Designing a minibinder against a Diabrotica ricin B lectin domain protein

The binder covers a patch of strands and loops where aromatic and aliphatic side chains lie among threonines and charged residues. This surface belongs to a ricin B lectin domain-containing protein from Diabrotica, and the sequence shown may be just one domain of it.

Target: MSRLPINVFILGLTITTFSRLVTCEAENGVAIKNKYTSLVLSSQNDEVTTTFFDDEDGTMVWNITPAKNDSDIYFIVNEGNGKVLEARTPTLPVMANKSNNDHQKWKLDNKGKITSVAYPDRFLTYDENLNAVLNNTLDTLEADQWLFQKPQEDPLGRHLW

Starting binder, 81 residues: VEVDEKTVKEMQKILDKAKRAKDNNSSPHVEATKNLVKDLSKEEREVLMKELEKYVSENFTDEDIYKKEGIFKDILKVLLQ

Modelled complex:
Amino acid sequence: MSRLPINVFILGLTITTFSRLVTCEAENGVAIKNKYTSLVLSSQNDEVTTTFFDDEDGTMVWNITPAKNDSDIYFIVNEGNGKVLEARTPTLPVMANKSNNDHQKWKLDNKGKITSVAYPDRFLTYDENLNAVLNNTLDTLEADQWLFQKPQEDPLGRHLW
Amino acid sequence: VEVDEKTVKEMQKILDKAKRAKDNNSSPHVEATKNLVKDLSKEEREVLMKELEKYVSENFTDEDIYKKEGIFKDILKVLLQ
Repeated sequence: MSRLPINVFILGLTITTFSRLVTCEAENGVAIKNKYTSLVLSSQNDEVTTTFFDDEDGTMVWNITPAKNDSDIYFIVNEGNGKVLEARTPTLPVMANKSNNDHQKWKLDNKGKITSVAYPDRFLTYDENLNAVLNNTLDTLEADQWLFQKPQEDPLGRHLW
Repeated sequence: VEVDEKTVKEMQKILDKAKRAKDNNSSPHVEATKNLVKDLSKEEREVLMKELEKYVSENFTDEDIYKKEGIFKDILKVLLQ
């Protein structure tokens, strides 16, 4: 009798684990927040910057979609304008129309580092003007690490700095 | 690494003044910040940043930041140098 909750829990866990193993999941509707500055990635026209989060600004909301099943390679799509993050040069990220080339593909690791597929030694960070930049060196710990947070689950309007 | 408690308190006062500023002119807040942190090492600035992030999260609303967004971004630029 007292084991019904445990049995339901085990069955629910099995189904959840099984669903995770069978499906490739995108992270939709997320802010991409720098672990060090707490500023979020934003698209302004074709430029990529970081700024304070504004829950009414759709250019700060991104869809992280798999480029390839069972991989750590993704497209990073701006929800506000539908363009994708592109490594235009080894230093310059921009917004571009999706074209499924390696410059628009990003490797995401478990620490939140975002590395260019086209330029594998280059990772997303910020410059002295707080604009997004690709770099191959880092002076500040965690400045190349990002958090992917859903605004709907946590009203990011209270998340400062 | 540690940052002097007096330095943290003075930076908190700069942030409080920025929140209550009558205009969006960054210059007085930027200059005060530069003078306060000019002798801090990069490691000391990082510690200060963490303390200030905590202070802002506990004492400021999002509206406080939005109303003075340019000032706070310019202050942050100084702290990140």

All structures and changes in binding described here are computed, and none has been checked by experiment. Each variant edits the baseline, meaning the best binder so far.

Problem: Binder Leu52, in helix 3, has no steady contact with the target. Is the Leu52→Phe variant predicted to be a poorer binder than the baseline?

Solution: No, it is predicted to be better, and it becomes the baseline. The new ring rests against the target's own Phe52, probably burying more nonpolar surface. The pose shifts, bringing binder Glu46 and Met49 into new interactions with target Tyr36 and giving up some packing on target Trp161.

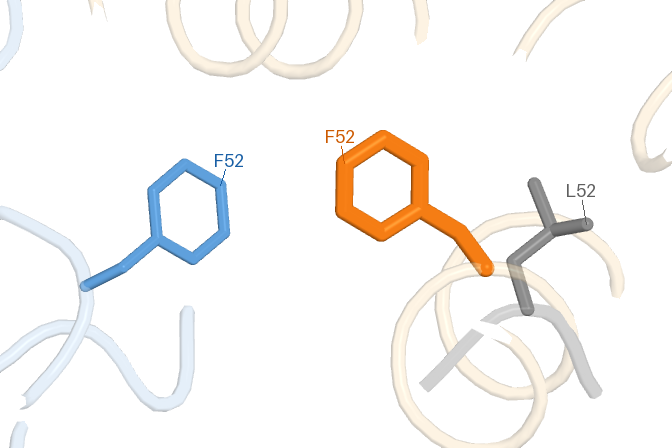
Leu52→Phe beside target Phe52, with the old binder laid onto the new pose, the old side chain gray, the new one orange and target residues blue. Throughout, dashed lines are the polar contacts of just the one model drawn; the text counts only contacts that most of the models share.

Problem: Binder Phe72, in helix 4, lies against target Phe52. Does Phe72→Ile make a better binder in the prediction?

Solution: No, a worse one. No reliable pose emerges, so contacts cannot explain the loss, though β-branched isoleucine may fit this helical site poorly.

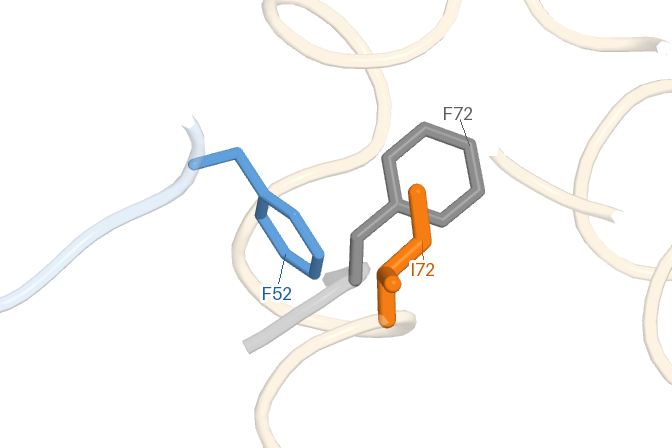
Phe72→Ile with target Phe52.

Problem: Binder Lys77, in helix 4, leans on target Asn129 and Leu130. Is Lys77→Leu expected to keep, gain or lose binding?

Solution: It is expected to lose binding. The pose is uncertain, but this partly polar spot may prefer a long side chain with a polar tip.

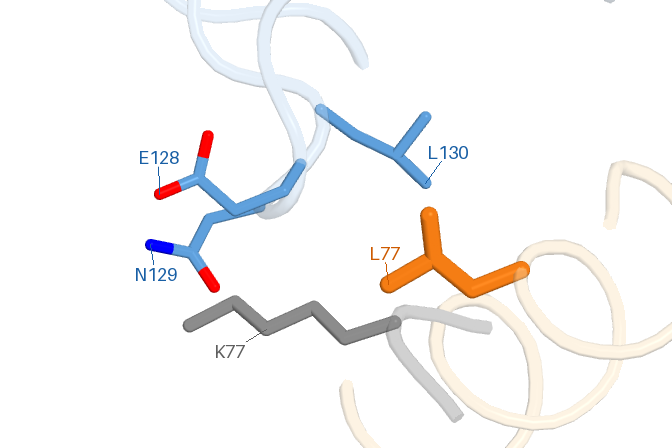
Lys77→Leu with target Glu128, Asn129 and Leu130.

Problem: Binder Phe60, in a loop, hydrogen-bonds through its backbone to target Arg158. Can I order Phe60→Trp without expecting to lose binding?

Solution: No, predicted binding drops sharply. The variant cannot be placed with confidence; perhaps the larger ring disturbs the loop between helices 3 and 4.

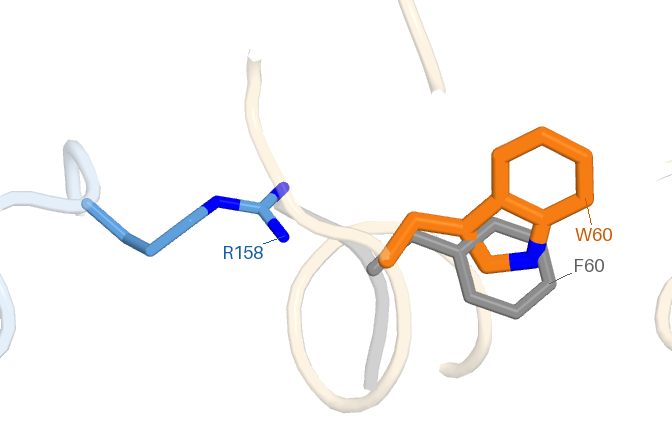
Phe60→Trp near target Arg158, with the variant laid onto the earlier pose.

Problem: Binder Ser57, in helix 3, only grazes target Arg158 and Trp161. Say whether Ser57→Arg raises predicted binding.

Solution: It doesn't; computed binding is flat, and the baseline stays. Arginine packs against both residues, but the added contact apparently brings no net benefit.

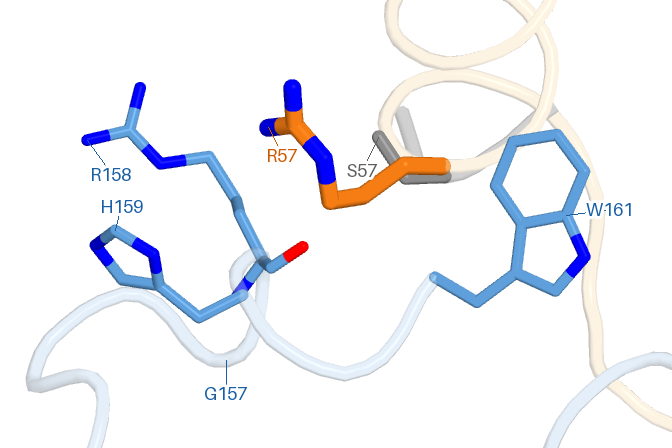
Ser57→Arg with target Arg158, His159 and Trp161.

Problem: Binder Phe72 still sits against target Phe52. Is the Phe72→Leu variant modelled to bind more tightly or more loosely than the baseline?

Solution: More tightly, by prediction, and the edit is kept. Leucine maintains the contact, so a ring seems unnecessary here. Its advantage over isoleucine may come from branching farther from the backbone, which suits a helix.

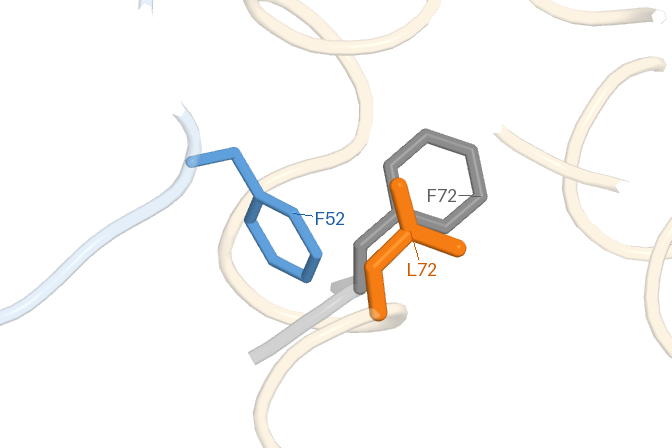
Phe72→Leu with target Phe52.

Problem: Binder Glu69, in helix 4, hydrogen-bonds to target Thr51. Is the Glu69→Asn variant predicted to be a poorer binder?

Solution: No, it is predicted to be about equivalent, and Glu69 stays. Asparagine also bonds to target Thr51, suggesting that the negative charge is dispensable.

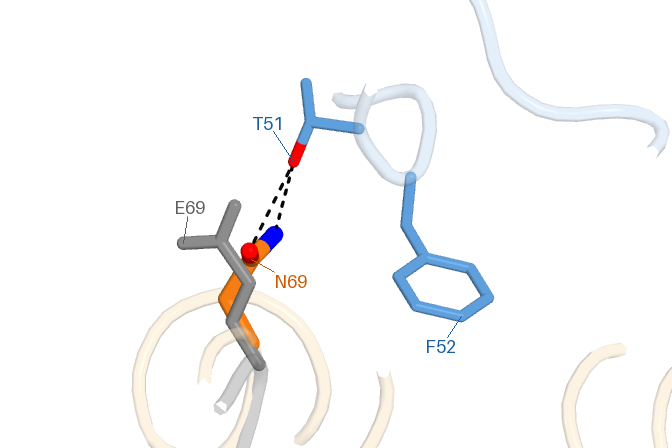
Glu69→Asn with target Thr51 and Phe52.

Problem: In binder helix 4, Asp62 sits near the like charges of target Asp54 and Asp55, while Leu80 rests on target Tyr36 and Thr37. Do Asp62→Lys and Leu80→Phe together make a better predicted binder?

Solution: No, the prediction is worse, and neither is kept. In a shifted pose, lysine forms salt bridges with target Asp54, Asp55 and Glu56, while phenylalanine retains leucine's partners and adds target Leu130. These contacts do not explain the loss, and this variant alone cannot assign it to either edit.

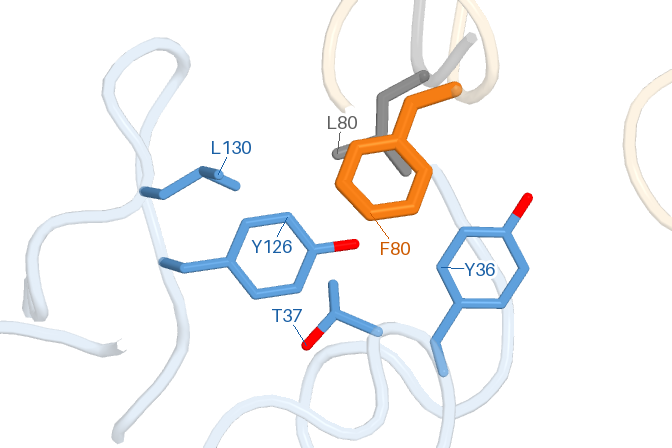
Leu80→Phe with target Tyr36, Thr37, Tyr126 and Leu130.

Problem: Binder Glu53, in helix 3, hydrogen-bonds to target Ser38 and touches target Trp161. I would be grateful to learn whether Glu53→Met is expected to keep, gain or lose binding.

Solution: A gain is expected, and the edit joins the baseline. Methionine settles against target Ser38, Leu39 and Phe52, a largely nonpolar patch that probably suits it better than a carboxylate. Elsewhere, binder Glu46 loses its hydrogen bond to target Tyr36, while binder Lys50 gains one to that residue's backbone.

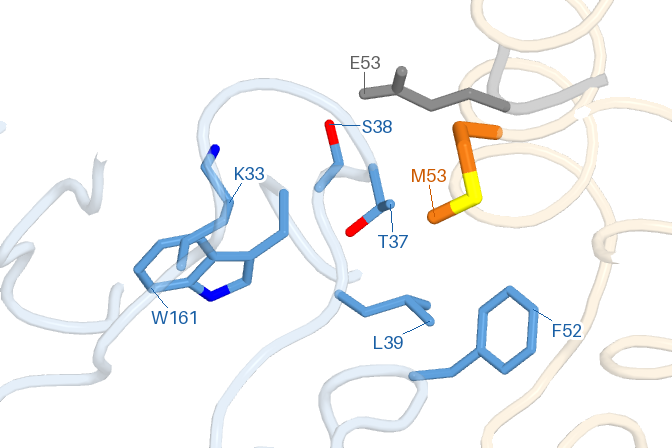
Glu53→Met with target Ser38, Leu39, Phe52 and Trp161.

Problem: Binder Asp62 faces the acidic target residues Asp54, Asp55 and Glu56. Can I order Asp62→Lys alone without expecting a loss?

Solution: Yes, binding is predicted to improve, and the edit is carried forward. Salt bridges to those residues replace repulsion, apparently outweighing the nearby positive charge of target Arg158. This points to Leu80→Phe as the liability in the earlier pair, although the baseline has since changed.

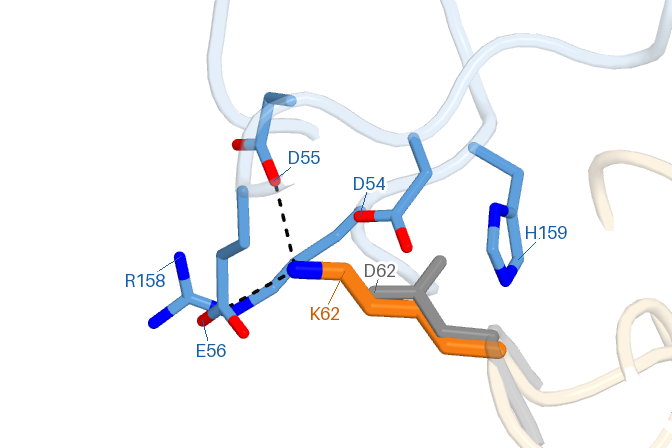
Asp62→Lys with target Asp54, Asp55, Glu56, Arg158 and His159.

Problem: Binder Ile65, in helix 4, contacts target Phe52. Would you kindly tell me whether the Ile65→Tyr variant is modelled to bind more tightly or more loosely?

Solution: Far more loosely in the prediction, unfortunately. Tyrosine still meets target Phe52, but the pose moves and binder Leu76 leaves target Leu130. The ring may be too bulky for this spot.

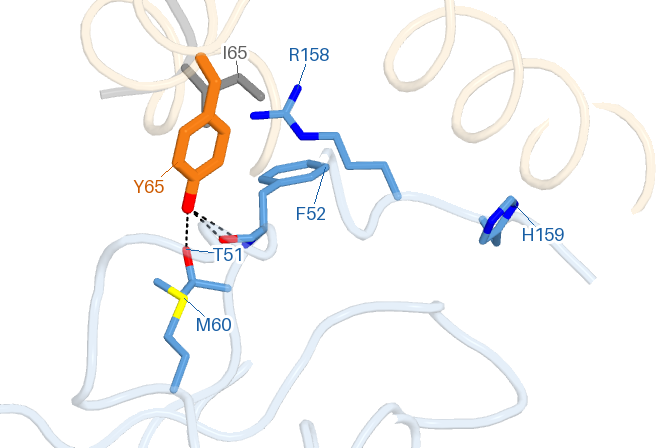
Ile65→Tyr with target Thr51, Phe52 and Met60.

Problem: Binder Glu69 still hydrogen-bonds to target Thr51. Is the Glu69→Arg variant predicted to be a poorer binder than the baseline?

Solution: No, it is computed to be about equal, and it is not adopted. Arginine merely brushes target Thr51, Phe52 and Met60, the pose shifts, and binder Lys62 loses its salt bridge to target Asp54. The hydrogen bond to target Thr51 appears expendable.

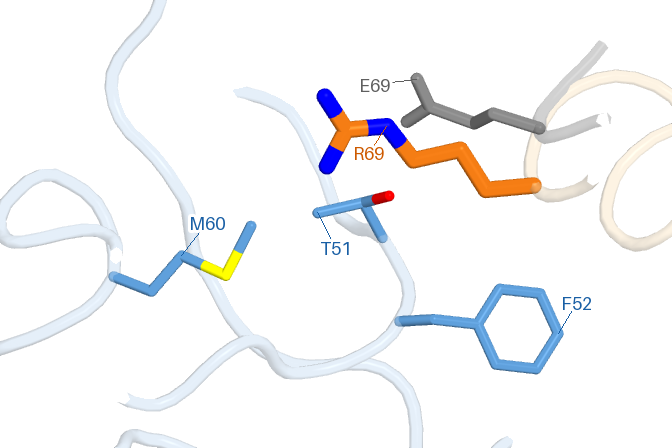
Glu69→Arg with target Thr51, Phe52 and Met60.

Problem: Binder Ser57 now makes only faint contact with target His159. Does Ser57→Glu make a better predicted binder?

Solution: No, the prediction is essentially unchanged, so serine stays. Glutamate hydrogen-bonds to target His159, perhaps gaining no more than it gives up in bonds to water.

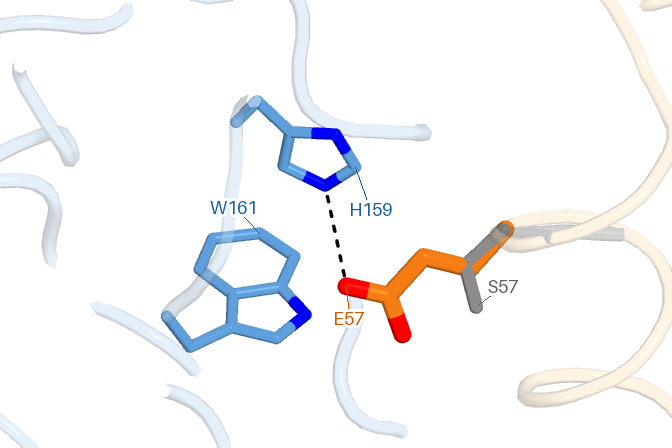
Ser57→Glu with target His159 and Trp161, the old binder laid onto the new pose.

Problem: Binder Ser57 grazes target His159, and binder Leu80 covers target Tyr36 and Thr37. Is a variant with Ser57→Leu and Leu80→Gly expected to keep, gain or lose binding?

Solution: It is expected to lose a great deal. Binder Leu57 reaches target Trp161, but binder Gly80 scarcely meets target Tyr36. Lost packing and glycine's flexibility at the helix end are plausible causes, though neither edit is tested alone.

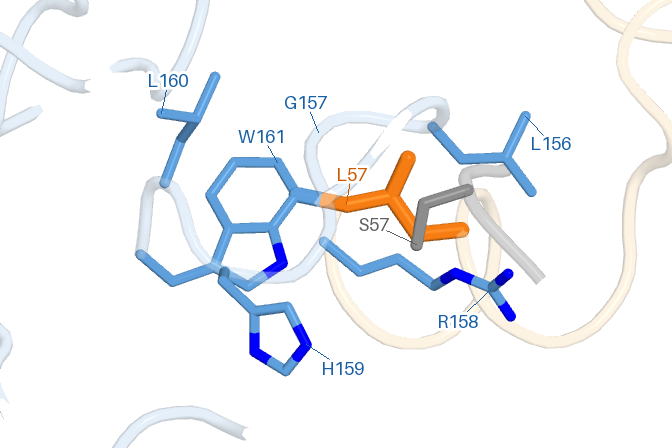
Ser57→Leu with the target stretch from Leu156 to Trp161.

Problem: Binder Phe52 lies against target Phe52, and binder Glu69 bonds to target Thr51. Can I order Phe52→Met with Glu69→Arg without expecting a loss?

Solution: Yes, predicted binding holds steady, though the baseline stays as it is. Methionine only skims target Phe52, and arginine again makes glancing contacts. Binder Lys73 gains packing on target Phe52, which may partly compensate.

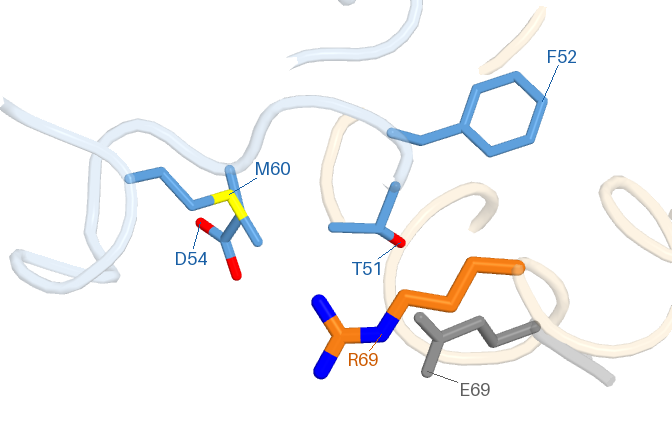
Glu69→Arg with target Thr51, Phe52, Asp54 and Met60.

Problem: Binder Lys62 pairs with the target's acidic loop, and binder Leu76, in helix 4, sits on target Leu39 and Leu130. With Lys62→Gln and Leu76→Ile, is modelled binding tighter or looser?

Solution: It is predicted to be looser. Glutamine trades the salt bridges for a hydrogen bond to the backbone of target Phe53. Isoleucine keeps leucine's partners and adds target Phe52, which binder Phe52 no longer touches. Lost charge pairing, altered packing or both could be responsible.

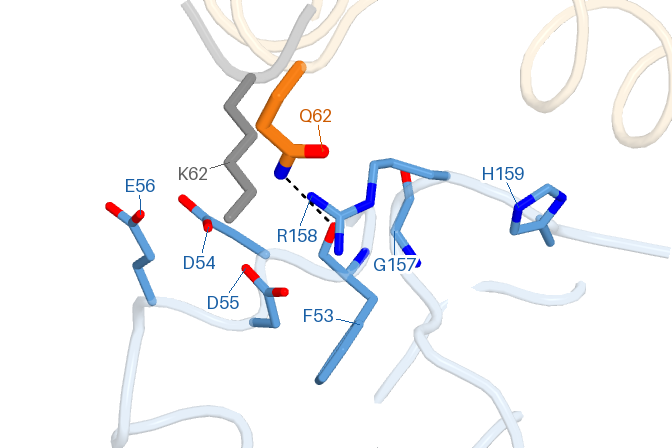
Lys62→Gln with target Phe53, Asp54, Asp55 and Glu56.

Problem: In binder helix 4, Tyr66 has no lasting target contact, and Glu69 bonds to target Thr51. Say whether Tyr66→Arg with Glu69→Ile raises predicted binding.

Solution: It does, by prediction, and both edits are kept. Arginine forms salt bridges with target Asp54 and Glu56, and isoleucine packs against target Phe52. As the pose shifts, binder Lys73 also reaches that ring, and binder Lys62 releases target Asp54. Both new side chains seem suited to their surroundings, but their contributions cannot be separated.

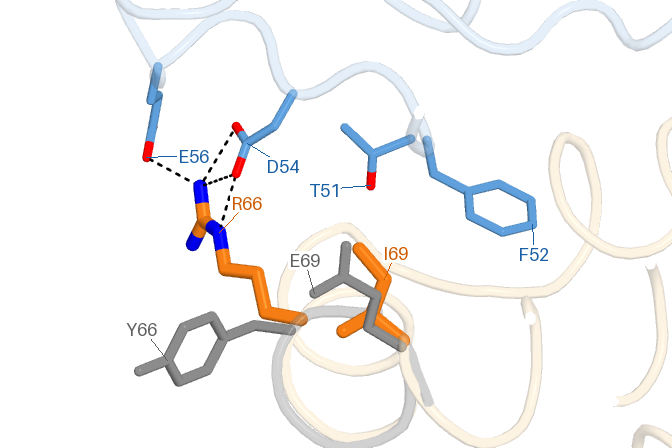
Tyr66→Arg and Glu69→Ile with target Thr51, Phe52, Asp54 and Glu56.

This last variant is the best overall and is predicted to bind far better than the start. It carries Leu52→Phe, Glu53→Met, Asp62→Lys, Tyr66→Arg, Glu69→Ile and Phe72→Leu.

Final binder: VEVDEKTVKEMQKILDKAKRAKDNNSSPHVEATKNLVKDLSKEEREVLMKEFMKYVSENFTKEDIRKKIGILKDILKVLLQ

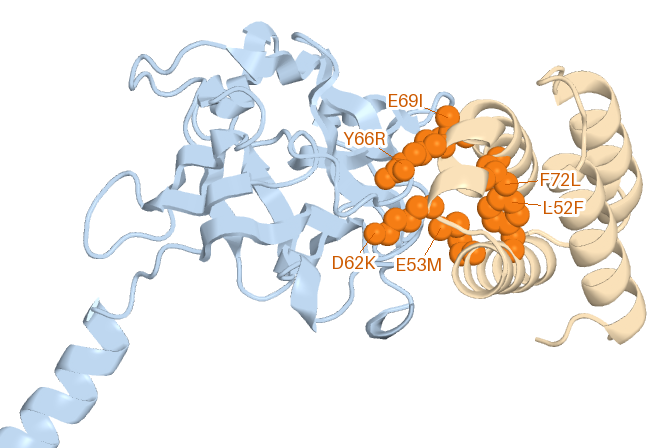
The final complex, with the target pale blue, the binder pale orange and side chains that differ from the start as orange spheres.

The predictions favor a nonpolar cradle around target Phe52, built from binder Phe52, Met53, Val56, Ile65, Leu72 and Ile69, though position 69 also tolerates polar residues. They favor positive charge facing target Asp54, Asp55 and Glu56, clearly at binder position 62 and possibly at 66. The best design also keeps binder Leu76 on target Leu39 and Leu130, binder Lys77 by target Asn129, and binder Leu80 on target Tyr36 and Thr37.

Extra contacts from binder position 57 bring no computed gain. On the binder, the predictions argue against aspartate at 62, tryptophan at 60, tyrosine at 65, isoleucine at 72 and leucine at 77. Less certainly, because the evidence comes from paired edits, they also argue against glycine or phenylalanine at 80.